# Reshaping a nanobody against a Haliotis glutaredoxin-3-like protein

The target is a glutaredoxin-3-like protein from Haliotis, or possibly one domain of it: MAPGGLCGRTGSNSHRTGIIKAMFPRLKQLVKKATVMLFMKGQPDAPRCGFSKTTVAILGETGVKYDTFDILSDNEVRQGLKTFSNWPTYPQLYVNGELIGGLDIIKELKESGELESTLKGDN

The starting binder is a 113-residue nanobody: EVQLVESGGGVVQPGGSLRLSCVASRITISGRITAWYRQTPGNQRDWLATIWSETRIRYADSVKGRFTVSRDNAKNTVYLQMNSLRPEDTALYYCRDFHENYWGQGTLVTVSS

Modelled complex:
Amino acid sequence: MAPGGLCGRTGSNSHRTGIIKAMFPRLKQLVKKATVMLFMKGQPDAPRCGFSKTTVAILGETGVKYDTFDILSDNEVRQGLKTFSNWPTYPQLYVNGELIGGLDIIKELKESGELESTLKGDN
Amino acid sequence: EVQLVESGGGVVQPGGSLRLSCVASRITISGRITAWYRQTPGNQRDWLATIWSETRIRYADSVKGRFTVSRDNAKNTVYLQMNSLRPEDTALYYCRDFHENYWGQGTLVTVSS
């Protein structure tokens, strides 16, 4: 099978609840590190997942600046953000510290013409 | 198990209004992303609106200005207020929770004289 395991949902979610809650102050800072913050598998120049690669391509078309965090580099962040935002998959896009969603929502915003304004922090 | 139940559909004359409800169970809609879609026979579901929060809501051009989304966190309910209804708004209306990717079973809206 293709390397969908890098893109798909994996791992346990409940046996580390106490450790994840201790991470919340750090996670709050991370999602606000930049106006547009993308949590992805890999880096923009070397994405490690098809969903992350597609997301980077779409964001790049807008010309809006954004920062990223490679969740493969930090398993505590990877697992913690799933609980923190109640969103089990990657990529996860945040604007002004608020979860916008994953690739499905990003595609809808692009097709509706609302993506750039959303990335710029318009409410 | 998680359920989304739409209601409030019915038959209405052109120019009329309806308010649809999407009641969630076993999840809390506060802090979740919810959307409304509609579907006519033989076609894909059309996106209508998404609500992230009371201050971040986006609408499809086809319904902008006529439809309004709101939610009542105490009642665990998302609403779709539909005004100035047209025959082309006739469809089965669904709500969707993006966090668990749940869909309701739909509520039918018929706009006809």

Residues are numbered sequentially along each chain, without an antibody numbering scheme. All structures and effects on binding here are computational predictions, not measurements.

The site combines a hydrophobic patch (target W87, L99, I100, I105 and L109) with acidic side chains (target E98, D104, E108 and E114). The nanobody initially covers the patch with I33, W52 and F98, and meets the acids with Y37, R56, R58, K64 and R96. Each variant is made from the best design so far, the incumbent, and every change is in the binder.

## R32T and W52F

R32 in CDR1 grazes target N86. W52 in CDR2 rests against target I100 and L109 and hydrogen-bonds to the former's backbone. Predicted status: affinity greatly diminished versus the starting design.

No reliable pose emerges. Phenylalanine lacks tryptophan's hydrogen-bond donor, a plausible cost, although R32T could also contribute.

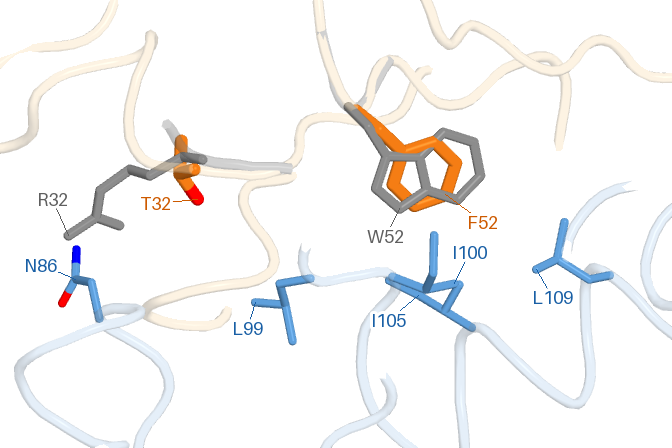
W52F and R32T overlaid on the earlier pose near target N86, I100 and L109, with old side chains gray, new ones orange and target residues blue. The close-ups each come from a single predicted structure, whose polar contacts are dashed; only those that persist from model to model count as bonds in the text.

## H99N

H99 in CDR3 contacts target N86 and W87, hydrogen-bonding to the N86 backbone. The variant's computed affinity is higher, making it the incumbent.

N99 keeps the backbone bond and the W87 contact. Binder F98 now also reaches target D104, and binder E100 reaches target P88. The smaller side chain may let the loop settle closer.

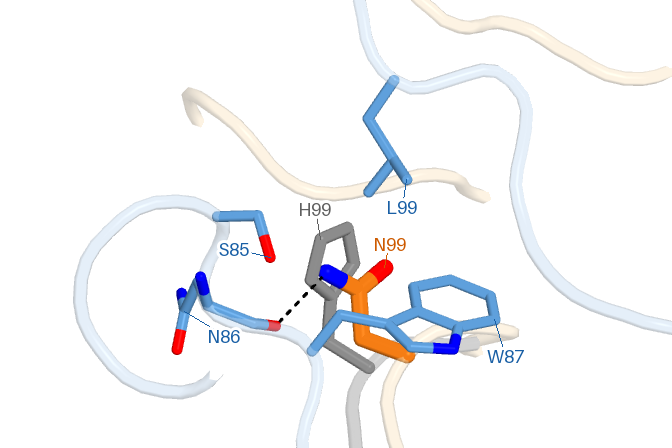
H99N beside target N86 and W87.

## R56F, R58S and N99M

In CDR2, R56 forms a salt bridge with target E98, and R58 with target E114; both also bond to the target's tail, D122 and N123. N99 holds the target N86 backbone. This variant is expected to lose much of its affinity.

Its placement is uncertain. Removing both positive charges probably hurts on this acidic surface, but no change is isolated.

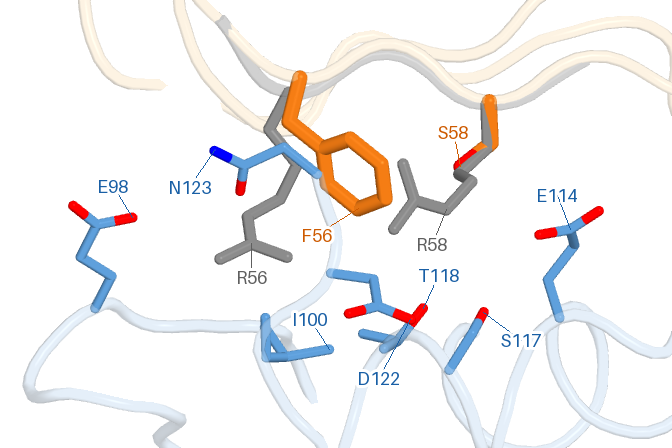
R56F and R58S overlaid on the earlier pose near target E98 and E114.

## T55H, R58Q and N99M

T55 in CDR2 brushes target N123, R58 pairs with target E114, and N99 meets target N86 and W87. With these changes, the modelled interaction is severely undermined.

There is no dependable pose. Losing the charge at 58 or the amide at 99 could be responsible.

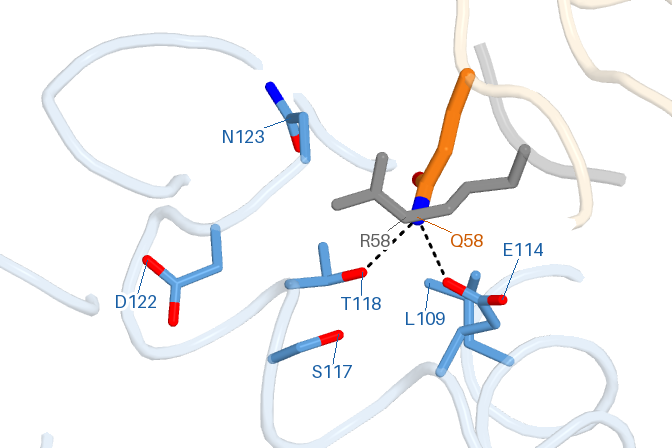
R58Q near target E114, D122 and N123.

## R56N and N99Q

R56 reaches target E98, I100 and the tail, while N99 sits against target N86 and W87. These substitutions sharply reduce predicted affinity.

The binding geometry is unresolved. Asparagine cannot replace arginine's charge or reach, and glutamine lengthens the side chain at 99; either may matter.

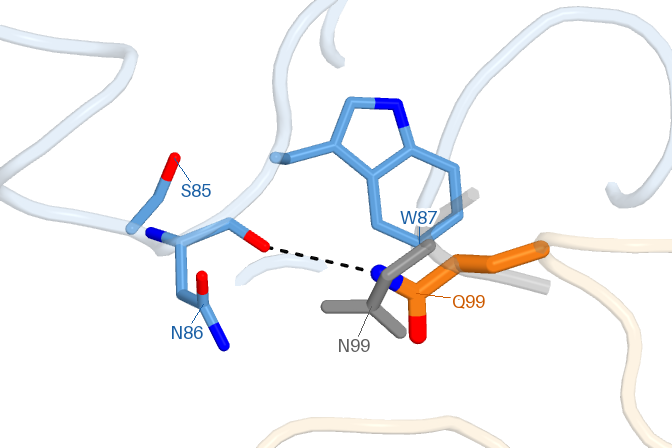
N99Q beside target S85, N86 and W87.

## I33L and R96Y

I33 in CDR1 nestles against target W87, L99 and I105, and R96 in CDR3 forms a salt bridge with target D104. Predicted status: affinity far below the incumbent's.

No convincing complex results. The lost charge is one suspect, and leucine's different branching is another.

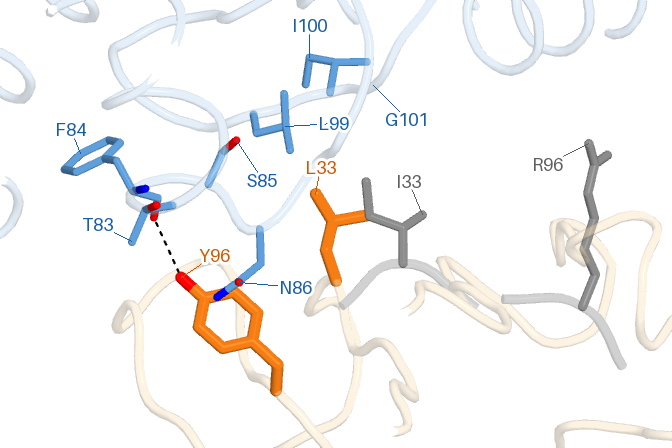
I33L and R96Y with target F84, N86, L99 and I100.

## R58K, F98H and N101D

R58 engages target E114 and the tail. In CDR3, F98 touches target W87, D104 and I105, while N101 has no steady contact. Computed affinity is higher than the incumbent's, and all three changes carry forward.

K58 keeps the salt bridge and adds contact with target L109. H98 still touches target W87 and I105, D101 has no steady partner, and binder E100 leaves target P88. Lysine may fit better, but the credit cannot be divided.

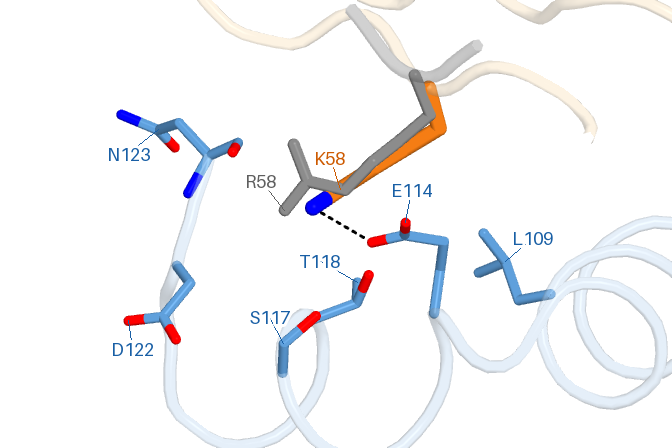
R58K among target L109, E114 and N123.

## R96M and H98L

R96 pairs with target D104, and H98 lies against target W87 and I105. The variant is expected to suffer a large loss of affinity.

It cannot be placed reliably. Two nonpolar replacements probably suit the neighboring target acids poorly.

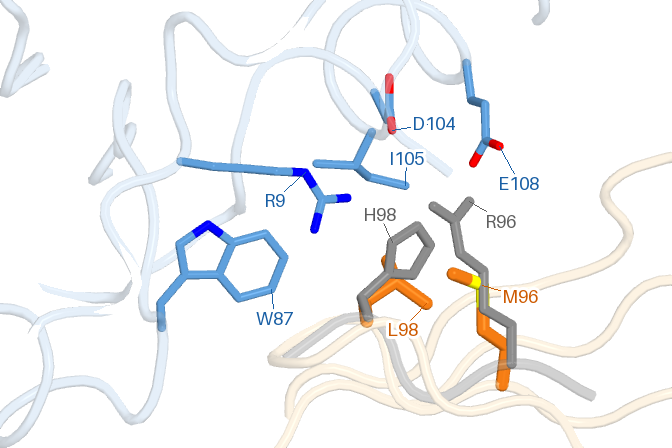
H98L and R96M near target W87, D104, I105 and E108.

## T50N and T55I

These CDR2 threonines make only glancing contact, T50 with target E108 and T55 with target N123. The changes reinforce the modelled interaction, and this variant becomes the incumbent.

N50 hydrogen-bonds to target E108, as does binder H98 now, while I55 remains peripheral. Packing is lost between binder I33 and target L99, and between binder Y37 and target E108. The new hydrogen bonds are a plausible explanation, though neither change is tested alone.

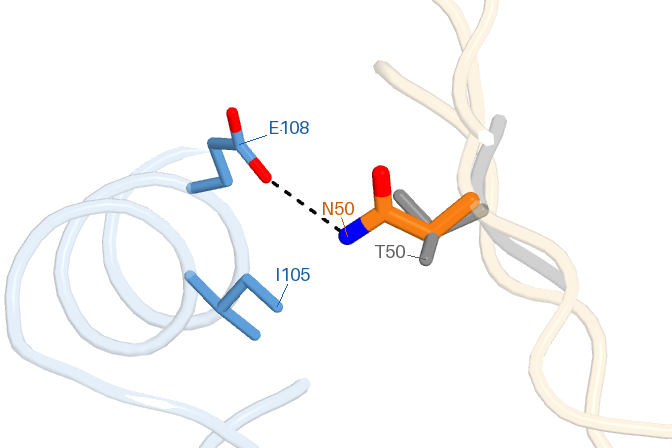
T50N beside target I105 and E108.

## R32K and N50R

R32 skims target N86, and N50 bonds to target E108. The substitutions greatly reduce predicted affinity.

K32 has no steady contact. R50 gains a salt bridge to target E108 and touches target I105, but binder W47 loses its bond to that glutamate, and binder W52 and K58 lose some packing. Binder D61 also comes near the like-charged target E114. The bulky arginine may disturb more than its salt bridge repays.

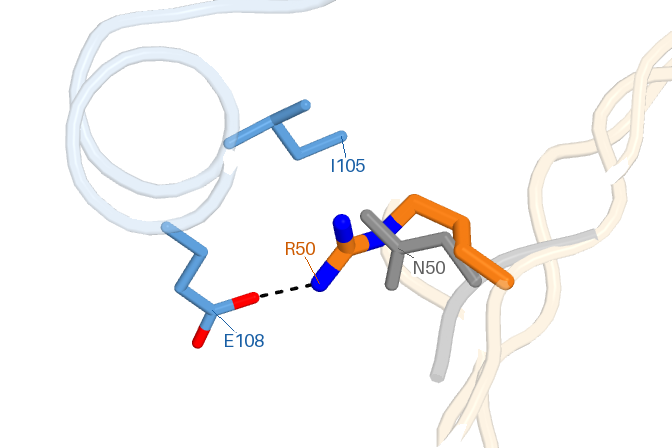
N50R beside target I105 and E108.

## R32D and K58S

R32 lies at the edge by target N86, whereas K58 contacts target L109 and N123 and pairs with target E114. Predicted status: affinity heavily diminished.

No trustworthy pose is found. Both changes make the binder more negative, which probably works against it at an acidic site.

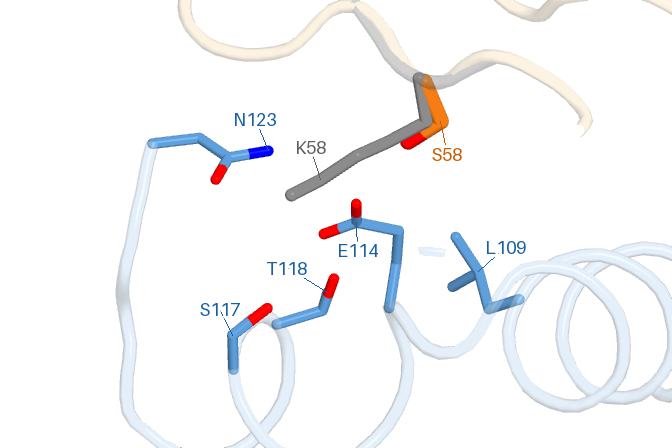
K58S overlaid on the earlier pose near target L109 and E114.

## R56H

R56 bridges to target E98 and leans on target I100. Compared with the incumbent, this variant's computed affinity is much lower.

The pose is uncertain, but this single change points to the arginine's importance. Histidine is shorter and mostly neutral, so it probably cannot sustain the salt bridge.

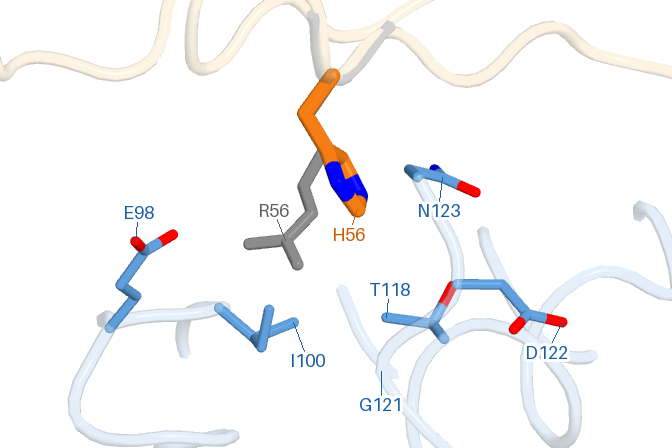
R56H overlaid on the earlier pose near target E98 and I100.

## K58Y

K58 lies along target L109, E114 and N123, pairing its charge with the glutamate. The variant is predicted to bind far more weakly.

Y58 still touches target L109 and E114, but the salt bridge is gone, and binder R56 loses contact with target I100. Packing alone appears insufficient here.

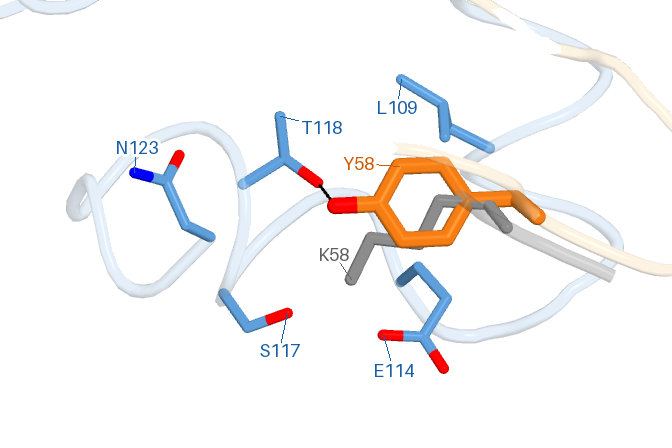
K58Y among target L109, E114 and N123.

## N99Q

N99 bonds to the backbone of target N86 and touches target W87. With this change alone, the modelled interaction is badly undermined.

Q99 keeps the W87 contact but loses the backbone bond, and binder H98 loses its bond to target E108. One extra methylene seems to put the amide out of position.

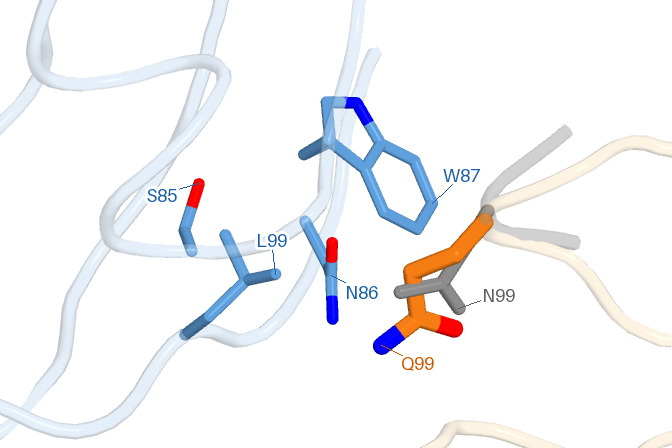
N99Q near target N86, W87 and L99.

## R96D

R96 supplies the salt bridge to target D104. The substitution steeply reduces predicted affinity.

No clear pose remains. Aspartate would set one negative charge against another, and the result agrees with the earlier variants that removed this arginine.

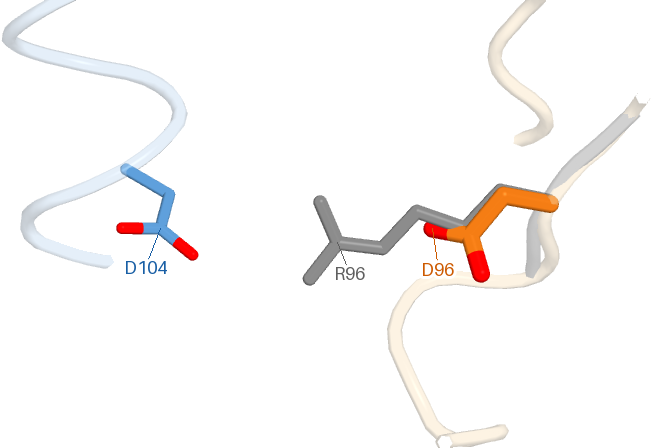
R96D overlaid on the earlier pose beside target D104.

## Y59L

Y59 in CDR2 only grazes target S112. Predicted status: affinity greatly diminished.

The variant has no reliable placement, and the contacts do not explain why. The tyrosine may support the nanobody's own structure.

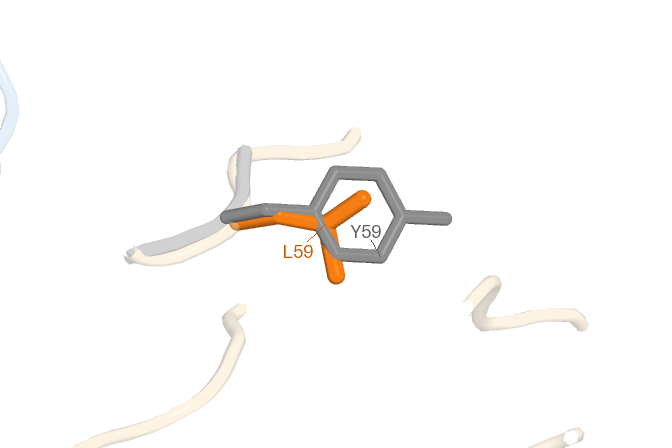
Y59L overlaid on the earlier pose, with no target residue close enough to draw.

## N99V and E100W

N99 meets target N86 and W87, and in the incumbent its CDR3 neighbor E100 again touches target P88. This variant's computed affinity is far lower.

Its pose is unresolved. Valine's side chain cannot hydrogen-bond, and tryptophan may crowd the target loop, but their effects are not separated.

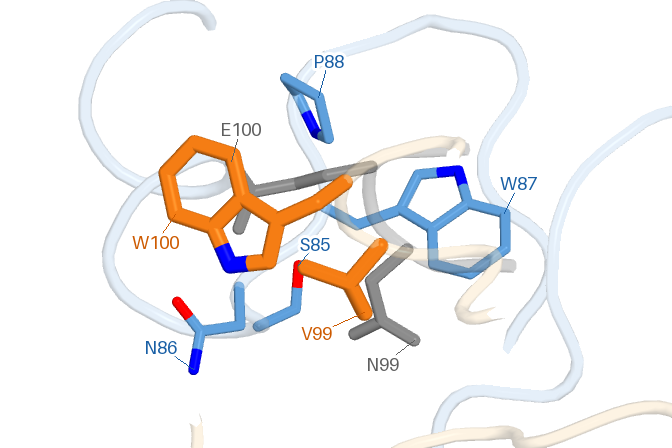
N99V and E100W overlaid on the earlier pose near target N86, W87 and P88.

## K58R

K58 pairs with target E114 beside target L109 and N123; this change restores the starting residue. The variant is expected to lose a great deal of affinity.

No dependable pose emerges, despite the conserved charge. Arginine makes this salt bridge in earlier designs, so its larger head may be a poor fit only alongside the changes adopted since.

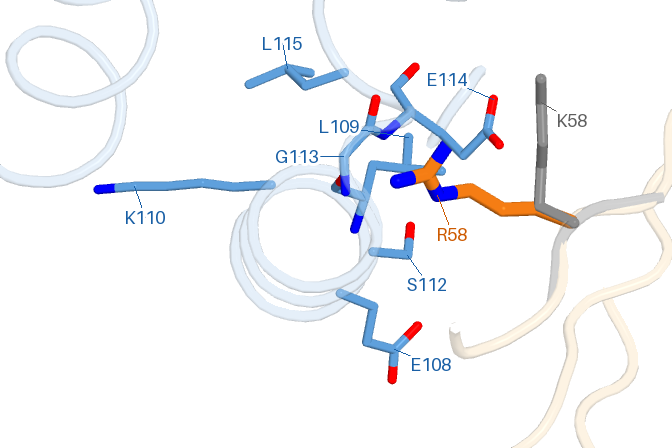
K58R near target L109, S112 and E114.

## K58Q

Here a neutral amide replaces the lysine that contacts target L109, E114 and N123. The substitution strongly reduces predicted affinity.

The binder shifts, Q58 touches target E108 instead, and binder R56 slips off target I100. The lost salt bridge may help hold the nanobody in register.

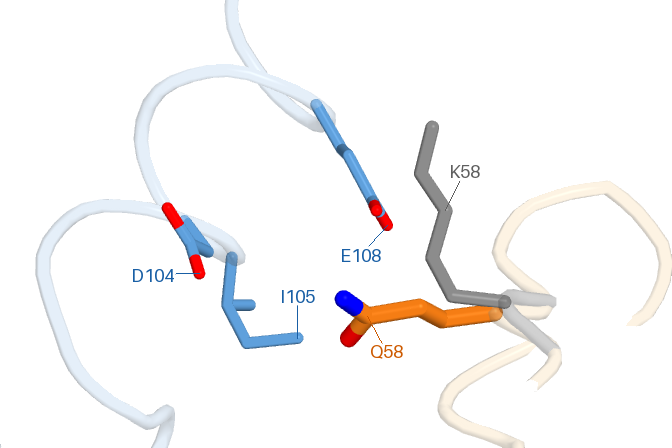
K58Q near target D104, I105 and E108, with the old binder overlaid on the new pose.

## The resulting design

The best design carries T50N, T55I, R58K, F98H, H99N and N101D: EVQLVESGGGVVQPGGSLRLSCVASRITISGRITAWYRQTPGNQRDWLANIWSEIRIKYADSVKGRFTVSRDNAKNTVYLQMNSLRPEDTALYYCRDHNEDYWGQGTLVTVSS

Its interface is modelled with confidence, and its predicted binding is far better than the starting nanobody's.

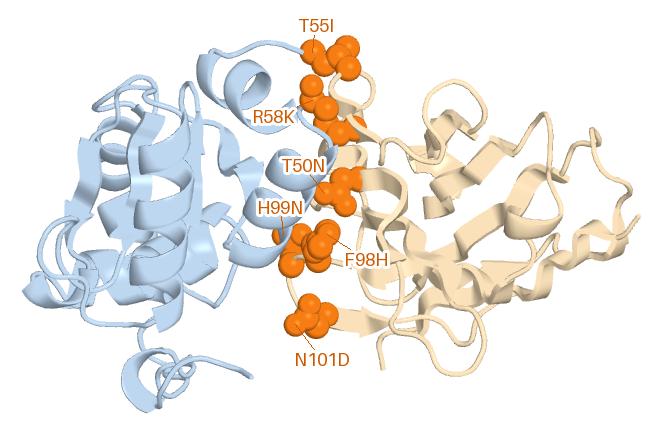
The final complex, with the target pale blue, the binder pale orange and changed side chains as orange spheres.

## What this target wants from a binder

The predictions favor positive charges facing the target's acids: binder R56 at target E98, R96 at target D104, and K58 at target E114, joined there by framework K64. In the final background, lysine at 58 outperforms even arginine.

Binder I33, W52 and H98 cover the hydrophobic patch with branched or aromatic side chains. Target E108 takes hydrogen bonds from binder Y37, W47, N50 and H98, an arrangement favored over the variant with arginine at 50. At binder position 99, the short amide of asparagine best suits the target N86 backbone.

The predictions argue against neutralizing or reversing the charges at binder positions 56, 58 and 96, lengthening the side chain at 99, or trading Y59 for leucine. Even conservative changes, and changes to residues with little target contact, can carry a large predicted cost.